# Shaping a helical minibinder for a DUF7674 protein

The target is a DUF7674 domain-containing protein from Actinomycetes. Its binding site is mostly helical and mixes nonpolar side chains with histidines and acidic residues.

Target sequence: MQLVSDLVTRIPEFRRTYETHVFHQGGVLPHVFFWDVVQDTVRSFLGEAPDAADWRRTLDFLEEQSARGVLGIDEVIVTSFLGDLPSPQEPGHAIVEQLGPVMAAKFVRIRPLG

The binder has 78 residues and lays two helices against this site.

Starting design: SLEEQIEFNKRVIKTLSEELEVVESAREKYRKLNYSDFSEEDAKEIEKVKKIIEEKYEVIKRRRERYKKELEELLKLQ

Nothing here has been tested in an assay: all structures and effects on binding are a model's predictions. Each variant is made from the working design, the best so far, and compared with it. Only mutations from a variant that improves on it are carried forward.

## Helix 1 and its surroundings

What does F8L + L16A + A26V do to the starting design?

Result: It is computed to be strongly unfavorable. Binder Phe8 originally rests on target Glu75, Val78 and Thr79, binder Leu16 on target His31, and binder Ala26 just reaches the site. The variant cannot be placed reliably. Shrinking two nonpolar side chains may loosen the packing, though neither is tested alone.

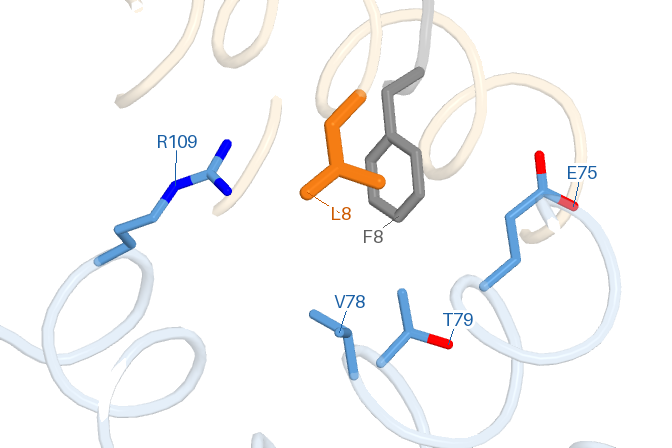
F8L near target Glu75, Val78 and Thr79, with the old side chain gray, the new one orange and target residues blue. These views use one predicted model apiece and draw its polar contacts as dashes; some don't hold up in repeat predictions, and the text doesn't count them.

How does V12A + V49K fare?

Result: The variant is much less likely to bind, by the model. Binder Ala12 gives up valine's packing against target Glu75 and Thr79, making only a backbone hydrogen bond to Glu75. On helix 2, Lys49 still touches target His24. Either the lost packing or the added charge could be responsible.

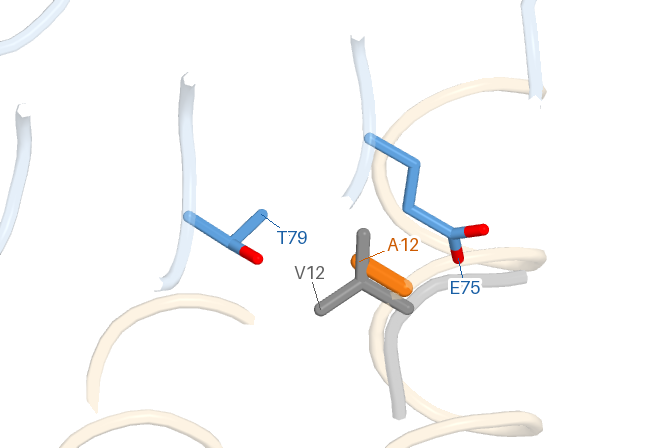
V12A beside target Glu75 and Thr79.

What follows from R27L, on helix 1?

Result: The mutation is computed to be favorable and joins the working design. Neither arginine nor leucine here steadily touches the target. Elsewhere, binder Tyr30 gains a hydrogen bond to target His24 and binder Ile53 settles against that residue, while some packing on target Thr79 disappears. The benefit appears indirect.

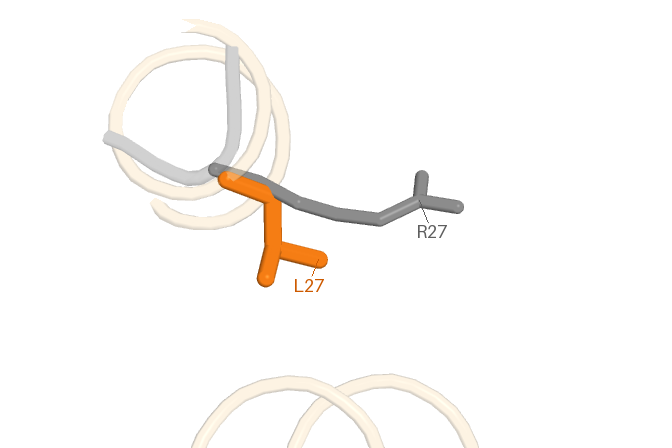
R27L, with no target residue near enough to draw.

Does L16M + E19S help or hurt?

Result: By the model, binding becomes far less likely. Binder Met16 keeps leucine's contact with target His31. Binder Glu19 lies along target Leu29, Pro30 and His31 and hydrogen-bonds to the backbone of His31 and Val32, whereas serine only grazes this patch. Losing those bonds is a plausible cause, although the mutations are not separated.

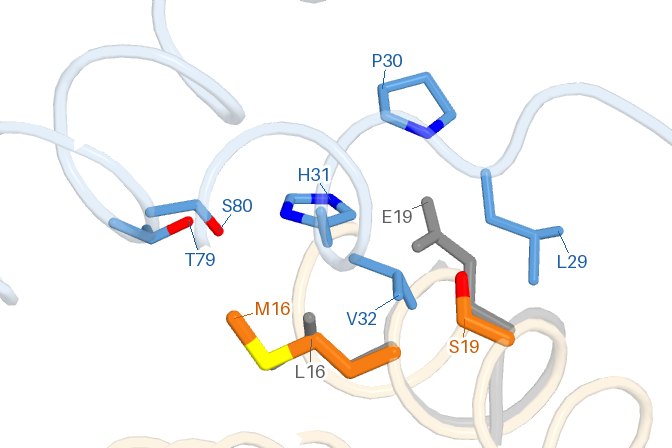
L16M + E19S with target Leu29, Pro30, His31 and Val32.

What happens with T15A + R66H, one mutation on each helix?

Result: The pair is computed to be favorable, and both are kept. Binder Ala15 loses threonine's hydrogen bond to target Glu75 and only brushes target His31. Binder Arg66 by now scarcely reaches target Gly83, and histidine finds no steady partner. Binder Val12 regains target Thr79, but the contacts do not clearly explain the gain.

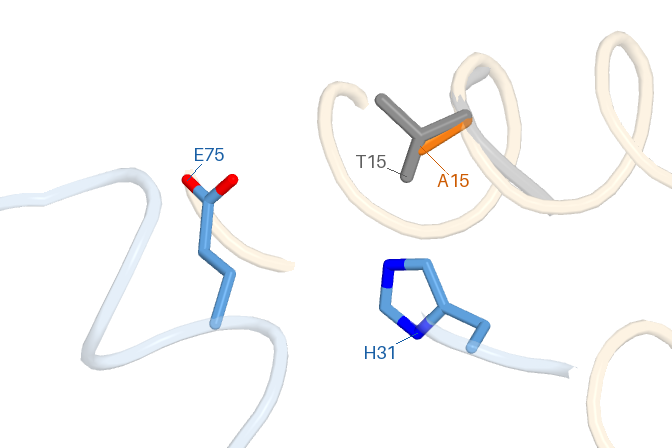
T15A beside target His31 and Glu75.

## The two-helix face over target His31, Asp36 and Asp84

How does V22I + K56Y compare with the working design?

Result: It is computed to be highly unfavorable. In the working design, Val22 touches target Leu29, while Lys56 lies across target Val32 and Trp35 and forms a salt bridge with Asp36. Tyrosine is bulky and cannot supply that charge, which may be why the variant has no dependable placement.

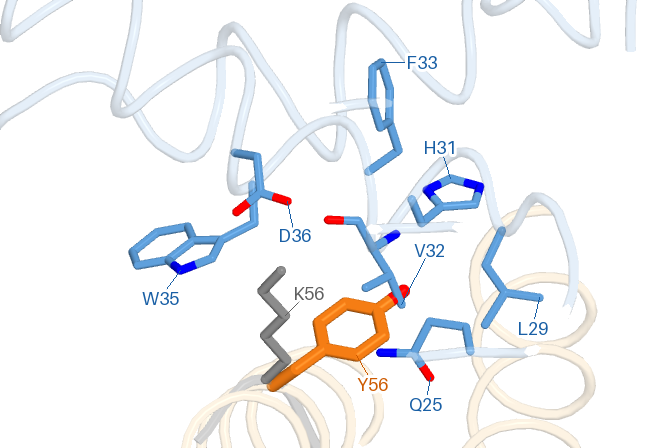
K56Y, laid onto the earlier design's pose, near target Val32, Trp35 and Asp36.

What is the effect of H66R + E70A, on helix 2?

Result: This variant is less likely to bind, by the model. Binder Arg66 gains a salt bridge with target Asp84 that histidine lacks, and binder position 70 has no steady target contact either way. The contacts leave the decline unexplained, and show that an added salt bridge need not improve a design.

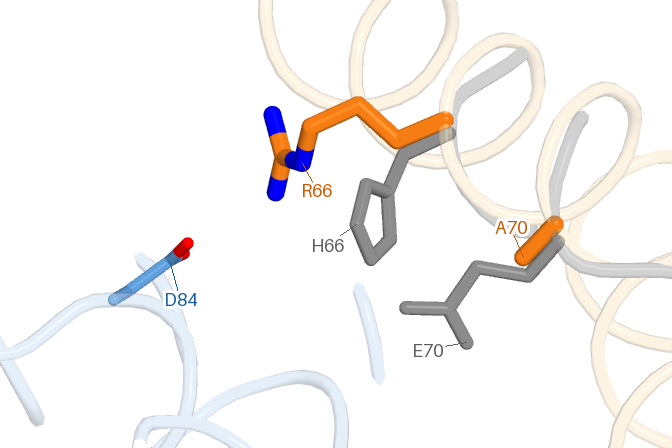
H66R + E70A with target Asp84.

Where does V12L + L16K + V23N, all on helix 1, lead?

Result: The model makes binding much less likely and settles on no clear arrangement. Binder Val12 normally fits against target Glu75 and Thr79, binder Leu16 meets target His31, and binder Val23 is peripheral. Crowding at position 12 or a partly buried charge at 16 could disturb the fit.

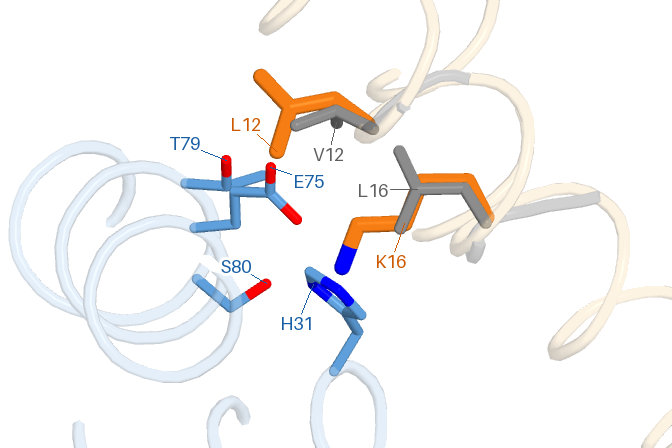
V12L + L16K, overlaid on the earlier design's pose, with target His31, Glu75 and Thr79.

What does E47L + V49I + R63L do on helix 2?

Result: The combination is computed to be very unfavorable, leaving the complex uncertain. Binder Glu47 has no steady partner, and binder Val49 touches target His24. Binder Arg63 hydrogen-bonds to target Ser80 and the His31 backbone and pairs with target Asp84. Leucine can make none of these polar interactions, making R63L a reasonable suspect.

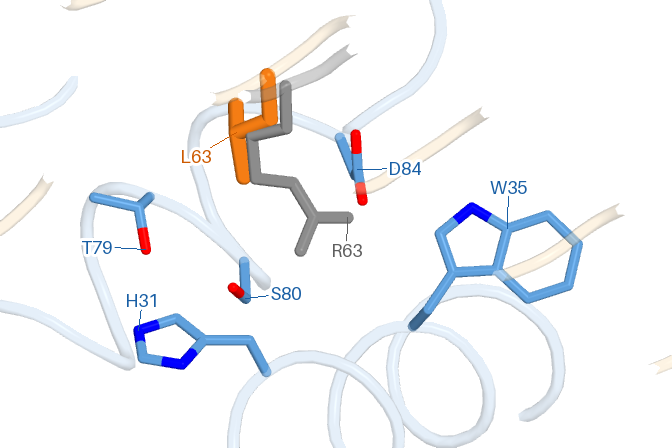
R63L among target His31, Ser80 and Asp84.

How does the design respond to K56E + Y67K?

Result: It becomes far less likely to bind, by the model, with no reliable pose. Glutamate at binder position 56 would put a negative charge where lysine pairs with target Asp36. Binder Lys67 replaces a ring resting on target Thr79. Repulsion and lost packing may both contribute.

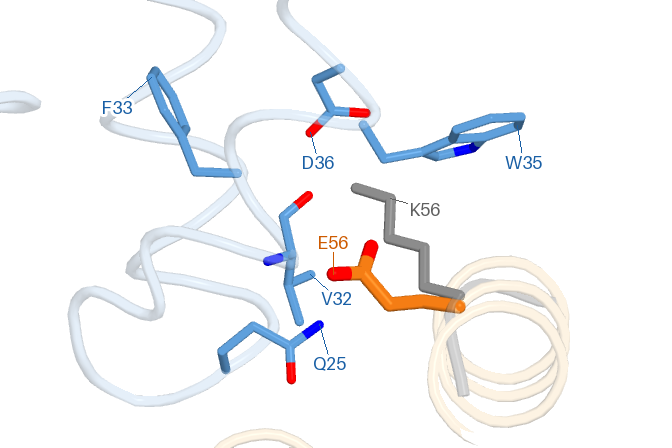
K56E, placed on the earlier design's pose, near target Val32, Trp35 and Asp36.

What comes of E19D alone?

Result: This mutation is computed to be strongly unfavorable. Binder Asp19 keeps the negative charge and still touches target Leu29, but the hydrogen bonds to the backbone of target His31 and Val32 vanish, as does packing on Pro30 and His31. Aspartate is one carbon shorter, so reach appears to matter: backbone groups have little freedom to move toward a shorter side chain.

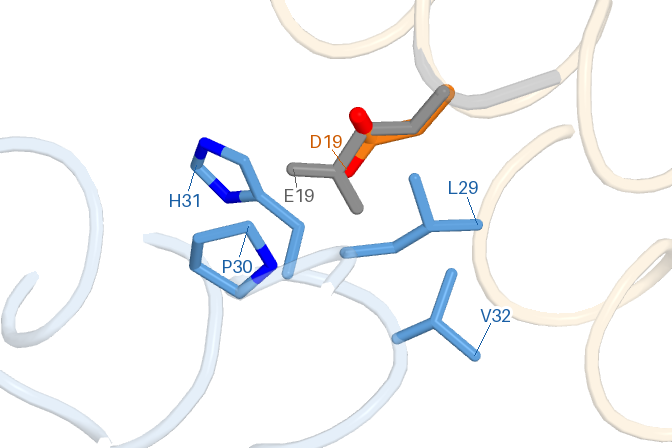
E19D beside target Leu29, Pro30, His31 and Val32.

Does V23W + Y30W change the prediction?

Result: Binding is much less likely, by the model. Binder Val23 only skims target Gln25, Leu29 and Val32, as binder Tyr30 does target Phe23 and His24. With both tryptophans, no trustworthy complex emerges. Light contact need not mean spare room, and the larger rings may not fit.

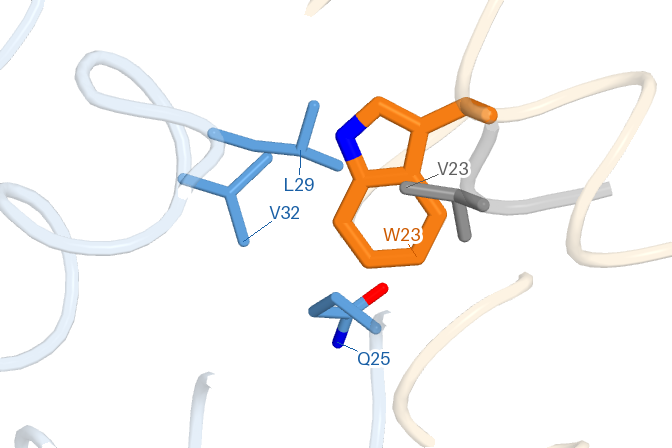
V23W near target Gln25, Leu29 and Val32.

How does R11Y + K56L + R63I turn out?

Result: It is computed to be highly unfavorable. In the working design, Arg11, Lys56 and Arg63 form salt bridges with target Glu75, Asp36 and Asp84, respectively. All the replacements are uncharged, and the binder's position becomes uncertain. This suggests that nonpolar bulk cannot replace charge pairing here, without showing which pair matters most.

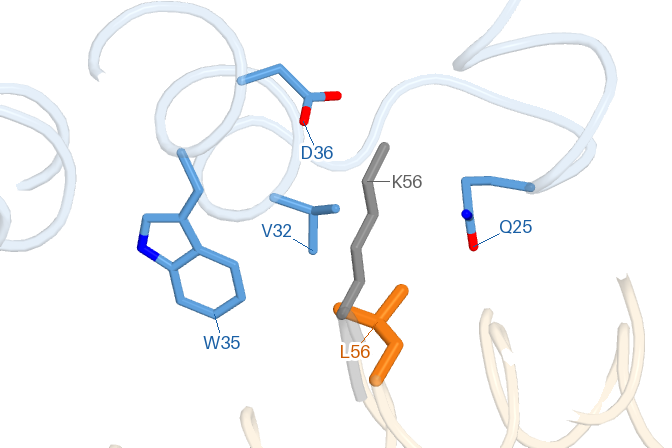
K56L with target Val32, Trp35 and Asp36.

What about E19Q + Y67R?

Result: The variant is far less likely to bind, by the model, and lacks a well-defined pose. Glutamine matches binder Glu19 in length, but its neutral amide may hold the backbone of target His31 and Val32 less well. Removing binder Tyr67 from target Thr79 could also explain the drop.

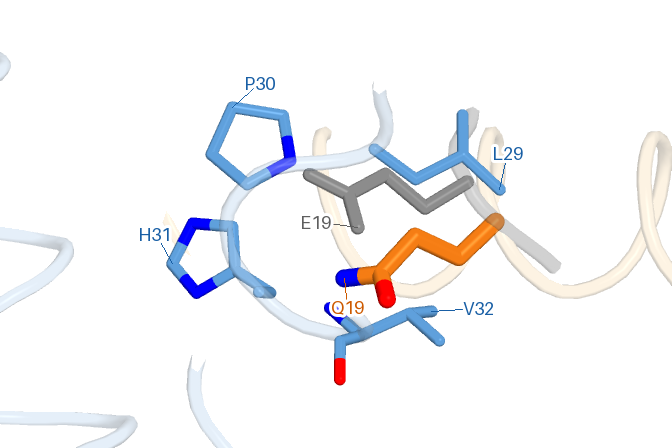
E19Q, superimposed on the earlier design's pose, with target Leu29, His31 and Val32.

## From the target's His24 edge across the site

What does V49I + I52D bring to helix 2?

Result: The pair is computed to be favorable and enters the working design. Both binder positions still pack against target His24, and Asp52 adds a hydrogen bond to it. Binder Glu55 also gains one to target Trp35. These polar contacts may outweigh placing Asp52 near the like charge of target Asp36, though the larger Ile49 could share the credit.

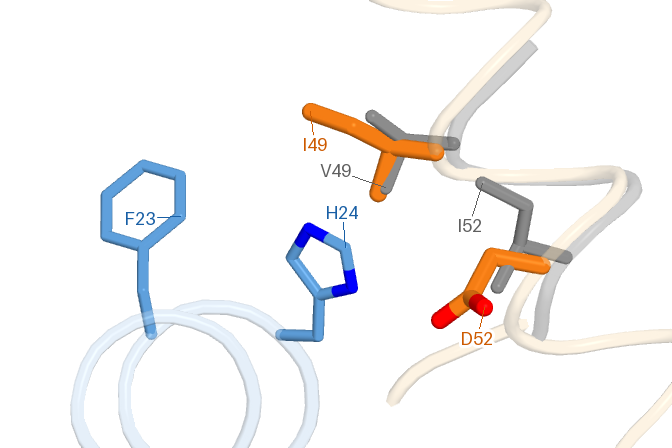
V49I + I52D beside target Phe23 and His24.

How does A26K, on helix 1, fare?

Result: It is computed to be about neutral, so the working design stays as it is. Lysine touches target Gln25 just as alanine does and finds no salt bridge, while binder Ile53 loses contact with target His24.

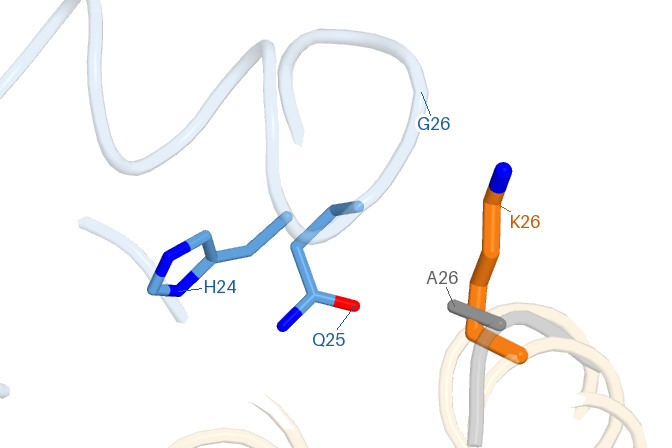
A26K near target His24, Gln25 and Gly26.

What happens with A26K + K32A + R63K?

Result: The variant is more likely to bind, by the model, and all three mutations are kept. Binder Lys63 preserves the salt bridge with target Asp84 and trades a hydrogen bond to target Ser80 for one to the Thr79 backbone. Binder Lys26 touches target Gln25, binder position 32 still has no steady partner, and binder Phe8 regains target Thr79. Since A26K alone is neutral, the gain probably involves R63K, K32A or both.

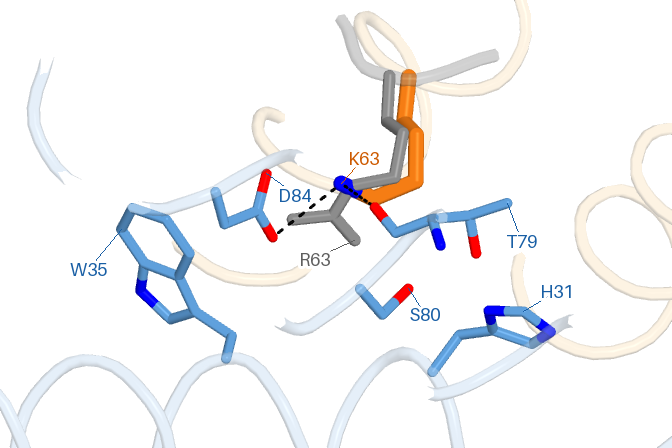
R63K among target Thr79, Ser80 and Asp84.

What is the effect of E19R + D52S?

Result: It is computed to be strongly unfavorable, with no convincing placement on the target. Arginine at binder position 19 puts a hydrogen-bond donor where glutamate accepts bonds from the backbone of target His31 and Val32. Binder Ser52 may also lose aspartate's bond to target His24.

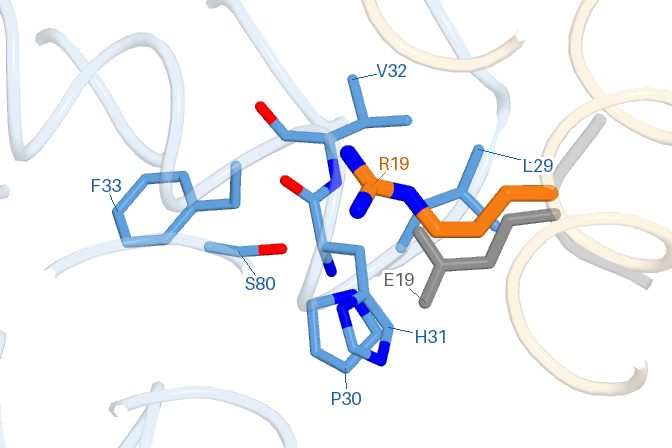
E19R, laid onto the earlier design's pose, near target Leu29, His31 and Val32.

## The whole interface

The best design carries T15A + A26K + R27L + K32A + V49I + I52D + R63K + R66H. By the model, it is far more likely to bind than the start, and its interface is predicted with confidence.

Final design: SLEEQIEFNKRVIKALSEELEVVESKLEKYRALNYSDFSEEDAKEIEKIKKDIEEKYEVIKRKREHYKKELEELLKLQ

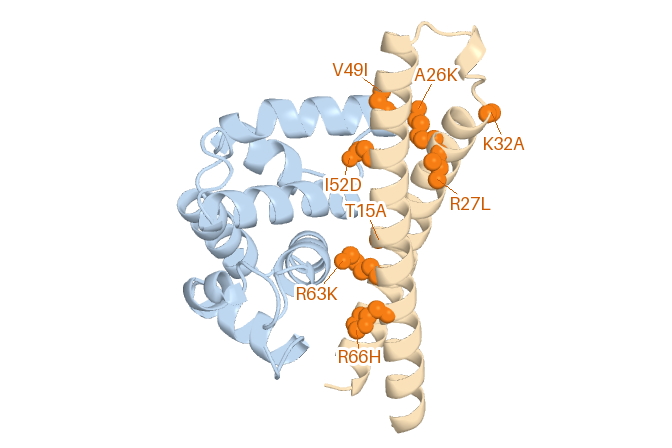
The final complex, with the target pale blue, the binder pale orange and side chains that differ from the start as orange spheres.

On helix 1, the predictions most clearly favor Glu19, which reaches the backbone of target His31 and Val32. Aspartate alone does much worse, as do combinations containing serine, glutamine or arginine there. They also favor keeping binder Phe8, Val12 and Leu16 as nonpolar packing over target His31, Glu75, Val78 and Thr79.

On helix 2, the predictions favor positive side chains at binder positions 56 and 63, facing target Asp36 and Asp84, with binder Tyr67 on target Thr79. Binder Ile49 and Asp52 together suit target His24, offering packing and a hydrogen bond. This evidence comes from combined mutations, so individual roles remain inferences.

The predictions argue against replacing binder Glu19, removing or reversing those positive charges, trimming the nonpolar face of helix 1, or placing tryptophans at both binder positions 23 and 30.